# Side-chain changes in a minibinder against a clostridial MarR-type protein

The target is a MarR-type helix-turn-helix protein from Clostridia. Its site is largely helical and mixes hydrophobic and polar side chains from both ends of the chain. The binder is a helical protein of 94 residues.

Target sequence: MNGIEFLSDSAKLYQNTVMPVCKKYGLTYMEFSVLMFLYNNPQYNTAAQVVAMRHIAKSHVSVSVNSLMEKGLLSGEKCPDKRITRLSVTENGASVAKNGRAAQKEFAEILCGGFSARERETFLTLLNKMGANVADYFNVKRSGYSG

Starting binder: MTPRERLEQAVEDLKKSKNPFAGMLNVFNKADDLKKAGDPEEAYEVIMALLNSDDKRIALSMALGGLLRAAVSGEPDDIIQLALDVAQRFLKRN

All structures and effects are computed, and none is measured. Each variant changes the incumbent, the best binder so far, and is compared with it.

## 1. Leu67→Tyr/Ala87→Ser

The modeled complex suggests that Leu67→Tyr/Ala87→Ser greatly loosens binding. In the incumbent, Leu67 in helix 4 packs against target Phe6, Phe107 and Leu111, and Ala87 in helix 5 against target Leu7. The variant has no reliable placement. Both changes bring hydroxyls to hydrophobic contacts, and either could be responsible.

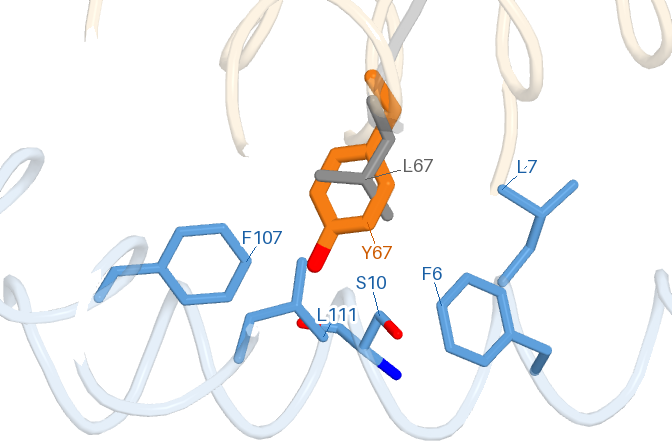
Leu67→Tyr near target Phe6, Phe107 and Leu111, with the old side chain gray, the new one orange and target residues blue. Only one of the repeated predictions is pictured each time, with dashes for its possible hydrogen bonds; the text follows the consensus of the predictions, so the two can differ.

## 2. Ile80→Val/Gln88→Val

Carrying Ile80→Val/Gln88→Val, the binder forms a much weaker predicted interaction. Ile80 originally lies against target Tyr14 and Phe107, and Gln88 against target Ala11. Shortening both may leave helix 5 poorly seated, but the complex is too uncertain to show this.

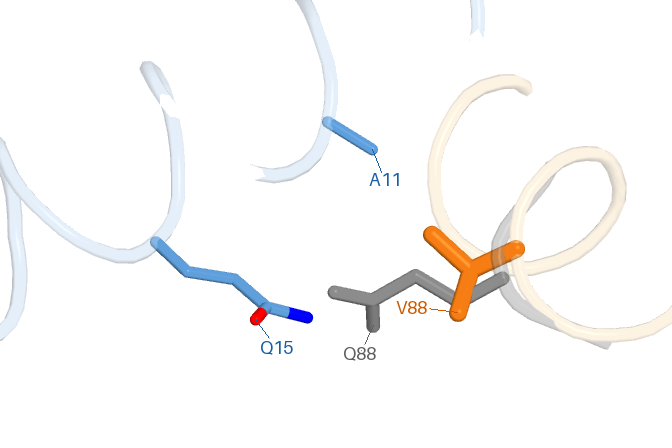
Gln88→Val near target Ala11 and Gln15.

## 3. Ala22→Val/Leu84→Val

Ala22→Val/Leu84→Val is a probable improvement, and this variant becomes the incumbent. Val22 in helix 2 offers more hydrophobic surface to target Val134. Val84 keeps target Ala11 and Tyr14 but gives up Ser10 and Phe107. Some hydrogen bonds elsewhere also disappear, so the contacts do not readily explain the gain.

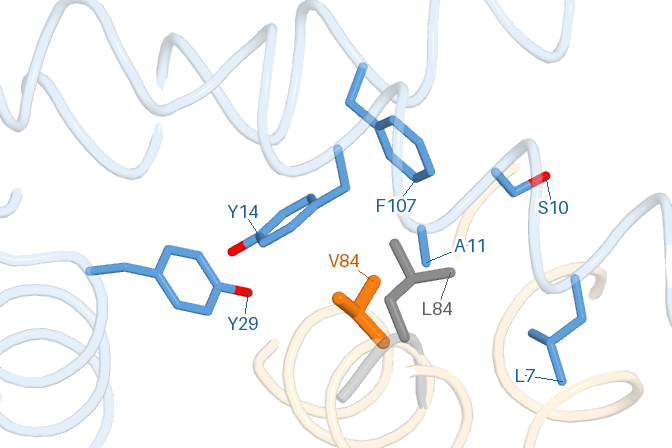
Leu84→Val near target Ser10, Ala11, Tyr14 and Phe107.

## 4. Asn26→Ser/Asp77→Phe

There is reason to expect that Asn26→Ser/Asp77→Phe makes binding stronger, and both changes are kept. Ser26 retains target Val134 and Ala135 while losing Gly131. Asp77 has no stable partner, whereas Phe77 rests on target Arg101, Gln104 and Lys105. Their aliphatic stems can support a ring, a plausible source of the gain, though neither change is tested alone.

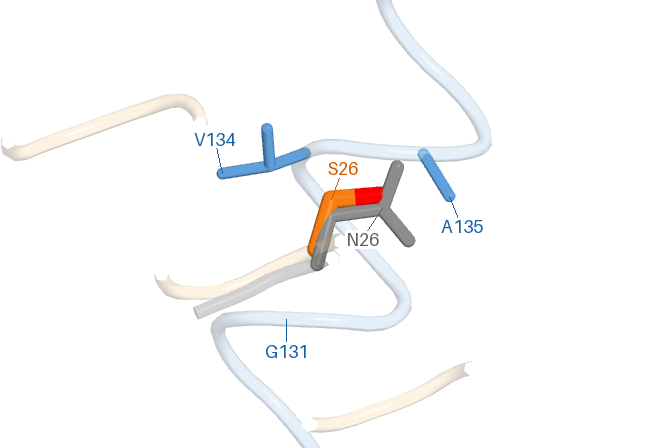
Asn26→Ser near target Gly131, Val134 and Ala135.

## 5. Leu25→Phe/Asn29→Tyr/Leu82→Gln

It seems that the Leu25→Phe/Asn29→Tyr/Leu82→Gln variant binds more strongly in the model, making it the incumbent. Phe25 extends the contact with target Met130 to Leu127. Binder Tyr29 trades a hydrogen bond to the backbone of target Asn128 for packing on that residue, and still covers Gly131 and Ala132. Gln82 adds hydrogen bonds to the backbone and side chain of target Arg54, which leucine only packs against. Any of these could contribute.

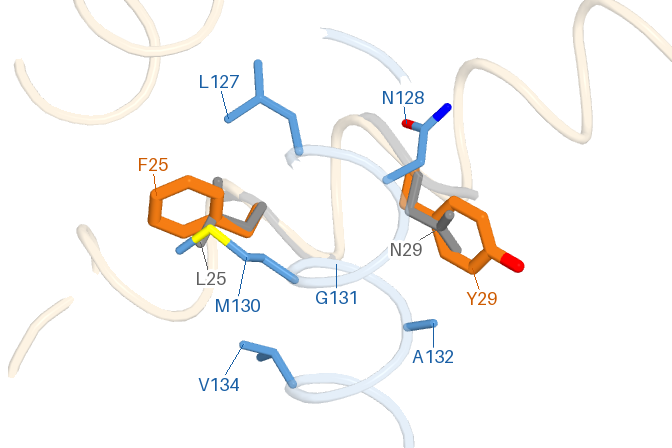
Asn29→Tyr and Leu25→Phe near target Leu127, Asn128, Met130, Gly131 and Ala132.

## 6. Gln9→Tyr/Asn94→Gln

The modeled complex suggests that Gln9→Tyr/Asn94→Gln leaves binding essentially unchanged, so the incumbent stays. Gln9 in helix 1 packs against target Arg142, which tyrosine only grazes. The binder's terminal residue 94 has no lasting contact in either form.

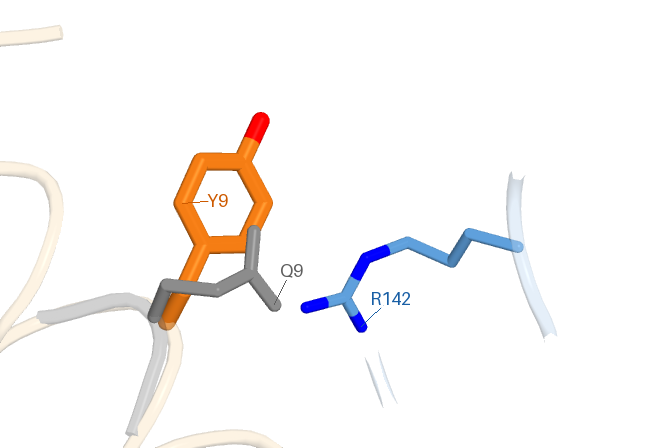
Gln9→Tyr near target Arg142.

## 7. Asp13→Asn/Leu67→Met

Carrying Asp13→Asn/Leu67→Met, the binder is predicted to interact far more weakly, with no dependable pose. Asn13 lacks the charge with which Asp13 forms a salt bridge to target Arg142. Methionine is longer and more flexible than Leu67, which here contacts target Phe6 and Ser10. Either difference may matter.

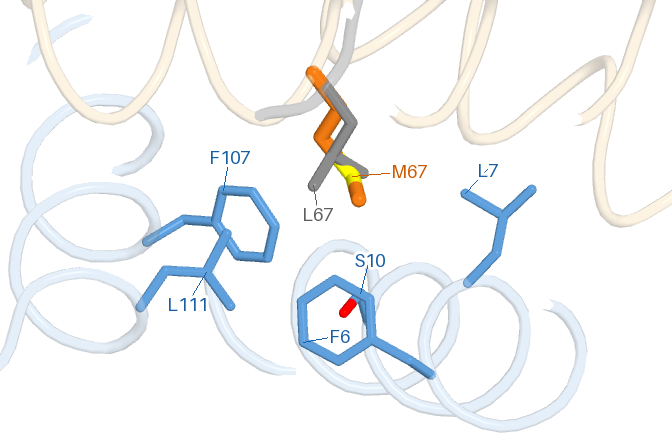
Leu67→Met near target Phe6, Ser10 and Phe107.

## 8. Glu41→Arg/Gln88→Lys

Glu41→Arg/Gln88→Lys is a probable wash and is not retained. Arg41 in helix 3 packs against target Gln43, and Lys88 hydrogen-bonds to target Gln15, where the original residues make only glancing contact. These polar contacts may merely replace interactions with water.

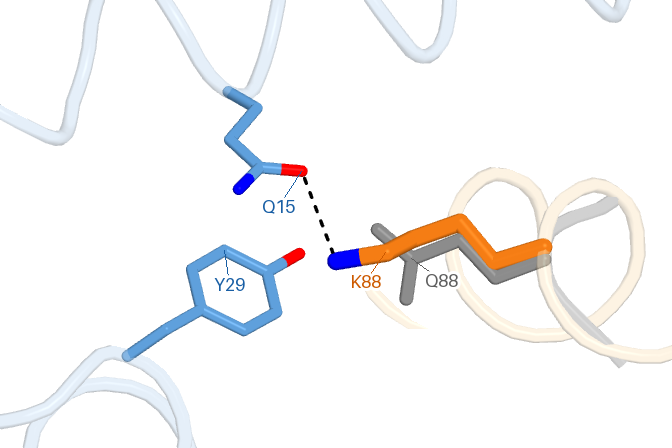
Gln88→Lys near target Gln15 and Tyr29.

## 9. Tyr29→Lys/Arg57→Lys

There is reason to expect that Tyr29→Lys/Arg57→Lys strengthens binding, and the variant becomes the incumbent. Lys29 covers target Asn128, Gly131 and Ala132 just as tyrosine does, so a ring appears unnecessary. Residue 57 makes no steady contact before or after. The benefit may be indirect: binder Asp32 gains a hydrogen bond to target Asn128, while binder Leu64 and Leu67 pick up target Gly3 and Phe107, respectively.

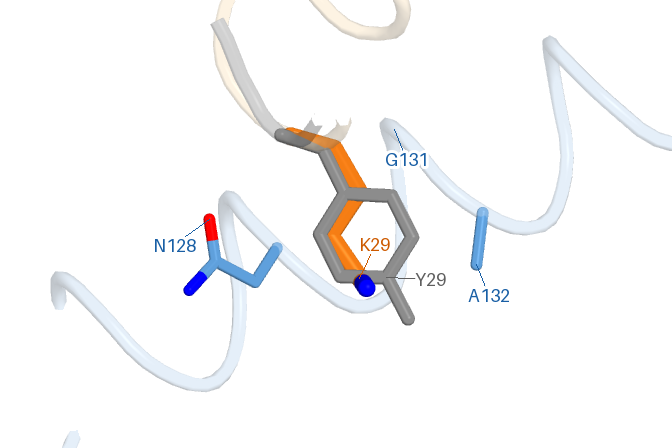
Tyr29→Lys near target Asn128, Gly131 and Ala132.

## 10. Asp78→Asn/Leu91→Met

It seems that the Asp78→Asn/Leu91→Met variant binds less strongly in the model. Asp78 hydrogen-bonds to target Asn40 and Asn41, which Asn78 hardly reaches. Met91, in the binder's tail, adds target Leu7 to the existing Ile4 and Ser8 contacts. Losing the carboxylate, a stronger acceptor than an amide, may outweigh that packing.

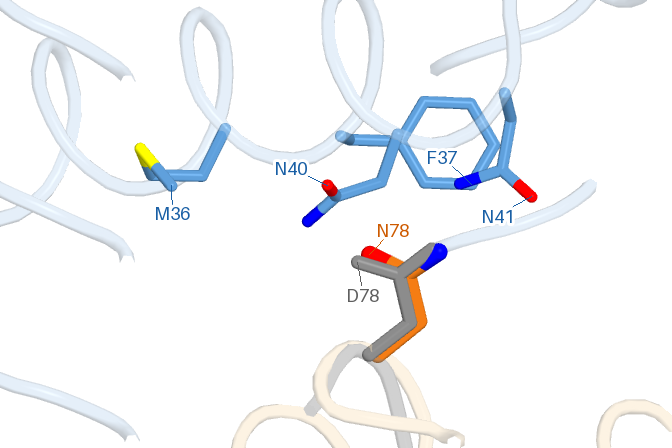
Asp78→Asn near target Asn40 and Asn41.

## 11. Val22→Ala/Leu64→Phe

The modeled complex suggests that Val22→Ala/Leu64→Phe loosens binding. Ala22 still meets target Val134, and Phe64 still meets target Gly3 and Phe6. However, hydrogen bonds from binder Asp32 to target Asn128 and from the binder Val72 backbone to target Arg120 vanish. The altered side-chain sizes may shift the helices.

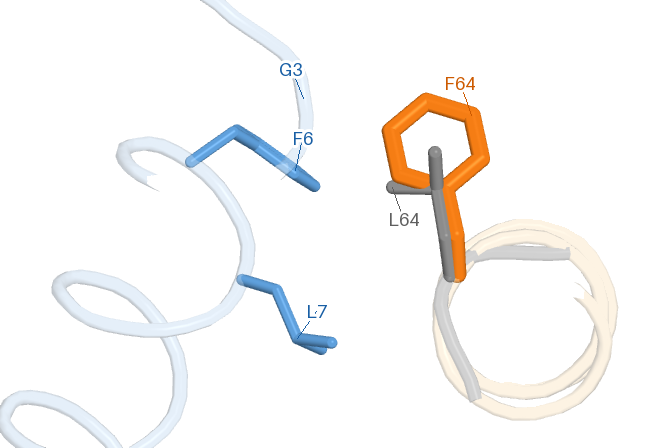
Leu64→Phe near target Gly3, Phe6 and Leu7.

## 12. Asp13→Gly/Val72→Thr/Ile80→Leu

Carrying Asp13→Gly/Val72→Thr/Ile80→Leu, the binder forms a weaker predicted interaction. Gly13 loses target Phe138 and the Arg142 salt bridge. The more polar Thr72 keeps target Phe123 and Leu124 but loses Cys112 and Arg120. Leu80 preserves contact with target Tyr14 and Phe107, so the other changes are likelier causes, though none is isolated.

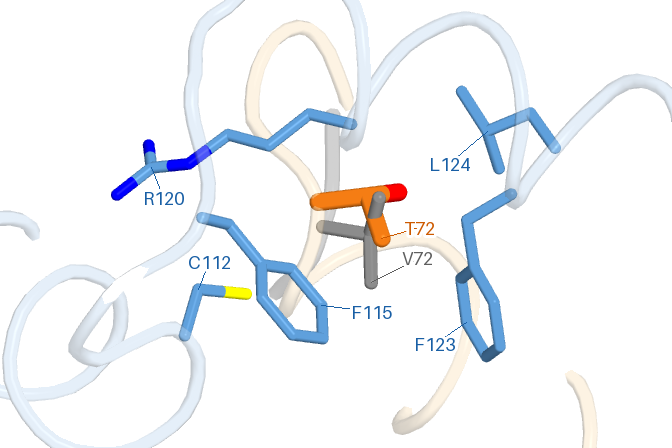
Val72→Thr near target Cys112, Arg120, Phe123 and Leu124.

## 13. Ser26→Lys/Ala71→Ile/Gln82→Glu

Ser26→Lys/Ala71→Ile/Gln82→Glu is a probable large impairment. Lys26 keeps serine's contacts but places a positive charge near target Arg142. Ile71 presses on target Ala108, Leu111 and Cys112, which alanine only brushes. Glu82 replaces glutamine's hydrogen bonds to target Arg54 with a salt bridge. Repulsion, crowding or the lost backbone bond could each outweigh the new contacts.

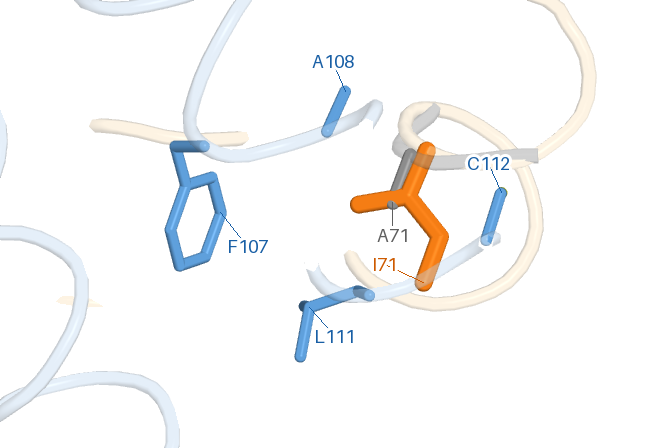
Ala71→Ile near target Ala108, Leu111 and Cys112.

## 14. Met48→Leu/Val72→Trp/Asp78→Phe

There is reason to expect that Met48→Leu/Val72→Trp/Asp78→Phe makes binding much weaker. Leu48 still contacts target Met53, and Trp72 adds target Phe115 to valine's partners. Phe78 packs on target Phe37 and Asn41 but cannot replace aspartate's hydrogen bonds. Helix 2 of the binder also loses contacts, suggesting that the added bulk may displace it.

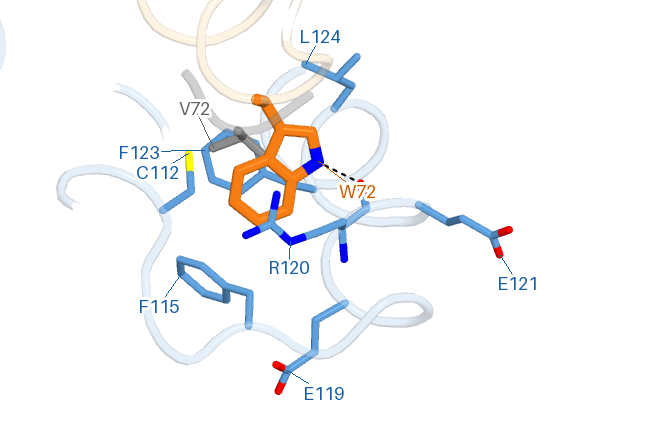
Val72→Trp near target Cys112, Phe115, Arg120, Phe123 and Leu124.

## 15. Ala63→Arg/Leu64→Phe

It seems that the Ala63→Arg/Leu64→Phe variant binds far less strongly in the model, and its placement is unreliable. In the incumbent, Ala63 lies against target Leu7, and Leu64 against target Gly3 and Phe6. Phe64 allows a pose in variant 11, so a long, charged Arg63 beside a hydrophobic residue is the likelier disruption, alone or in combination.

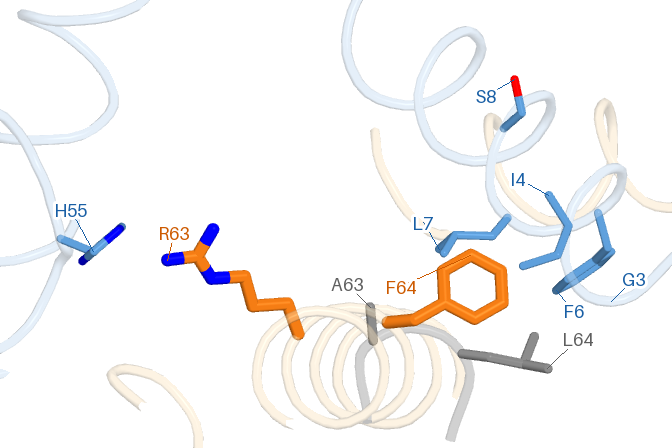
Leu64→Phe and Ala63→Arg, overlaid on the incumbent's pose, near target Gly3, Ile4, Phe6 and Leu7.

## What the predictions favor

The best design is variant 9, with a confidently modeled interface and much stronger predicted binding than the start. It carries Ala22→Val/Leu25→Phe/Asn26→Ser/Asn29→Lys/Arg57→Lys/Asp77→Phe/Leu82→Gln/Leu84→Val.

Final binder: MTPRERLEQAVEDLKKSKNPFVGMFSVFKKADDLKKAGDPEEAYEVIMALLNSDDKKIALSMALGGLLRAAVSGEPFDIIQQAVDVAQRFLKRN

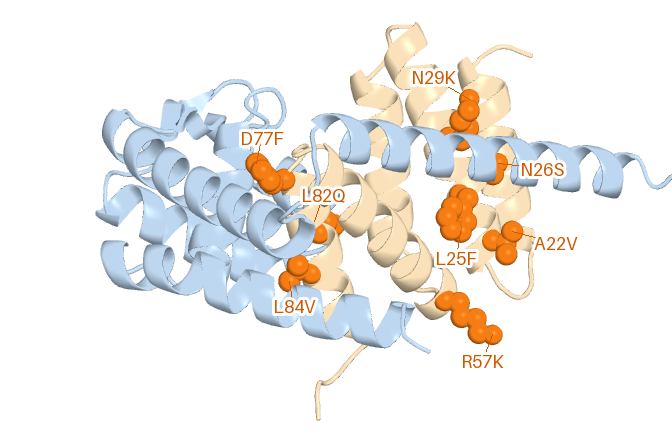
The final complex, with the target pale blue, the binder pale orange and side chains that differ from the start as orange spheres.

Because changes come in groups, preferences at single positions are inferences. The predictions favor small or medium aliphatic residues where binder helices 4 and 5 meet the target's hydrophobic surface: Ala63, Leu64 and Leu67 around target Phe6, Leu7 and Phe107; Ala71 and Val72 near target Cys112 and Phe123; and Ile80 and Val84 on target Tyr14. Rings suit binder position 25, against target Leu127 and Met130, and position 77, against target Arg101, Gln104 and Lys105. Along helix 2, Val22, Ser26 and Lys29 cover the target from Asn128 to Ala135.

The favored polar pairings are binder Asp13 with target Arg142, binder Asp78 with target Asn40 and Asn41, and binder Gln82 with target Arg54. The predictions argue against removing either aspartate's charge, placing positive charge near target Arg142, or adding bulk or polarity to the hydrophobic face of helix 4, even where a larger side chain reaches more of the target.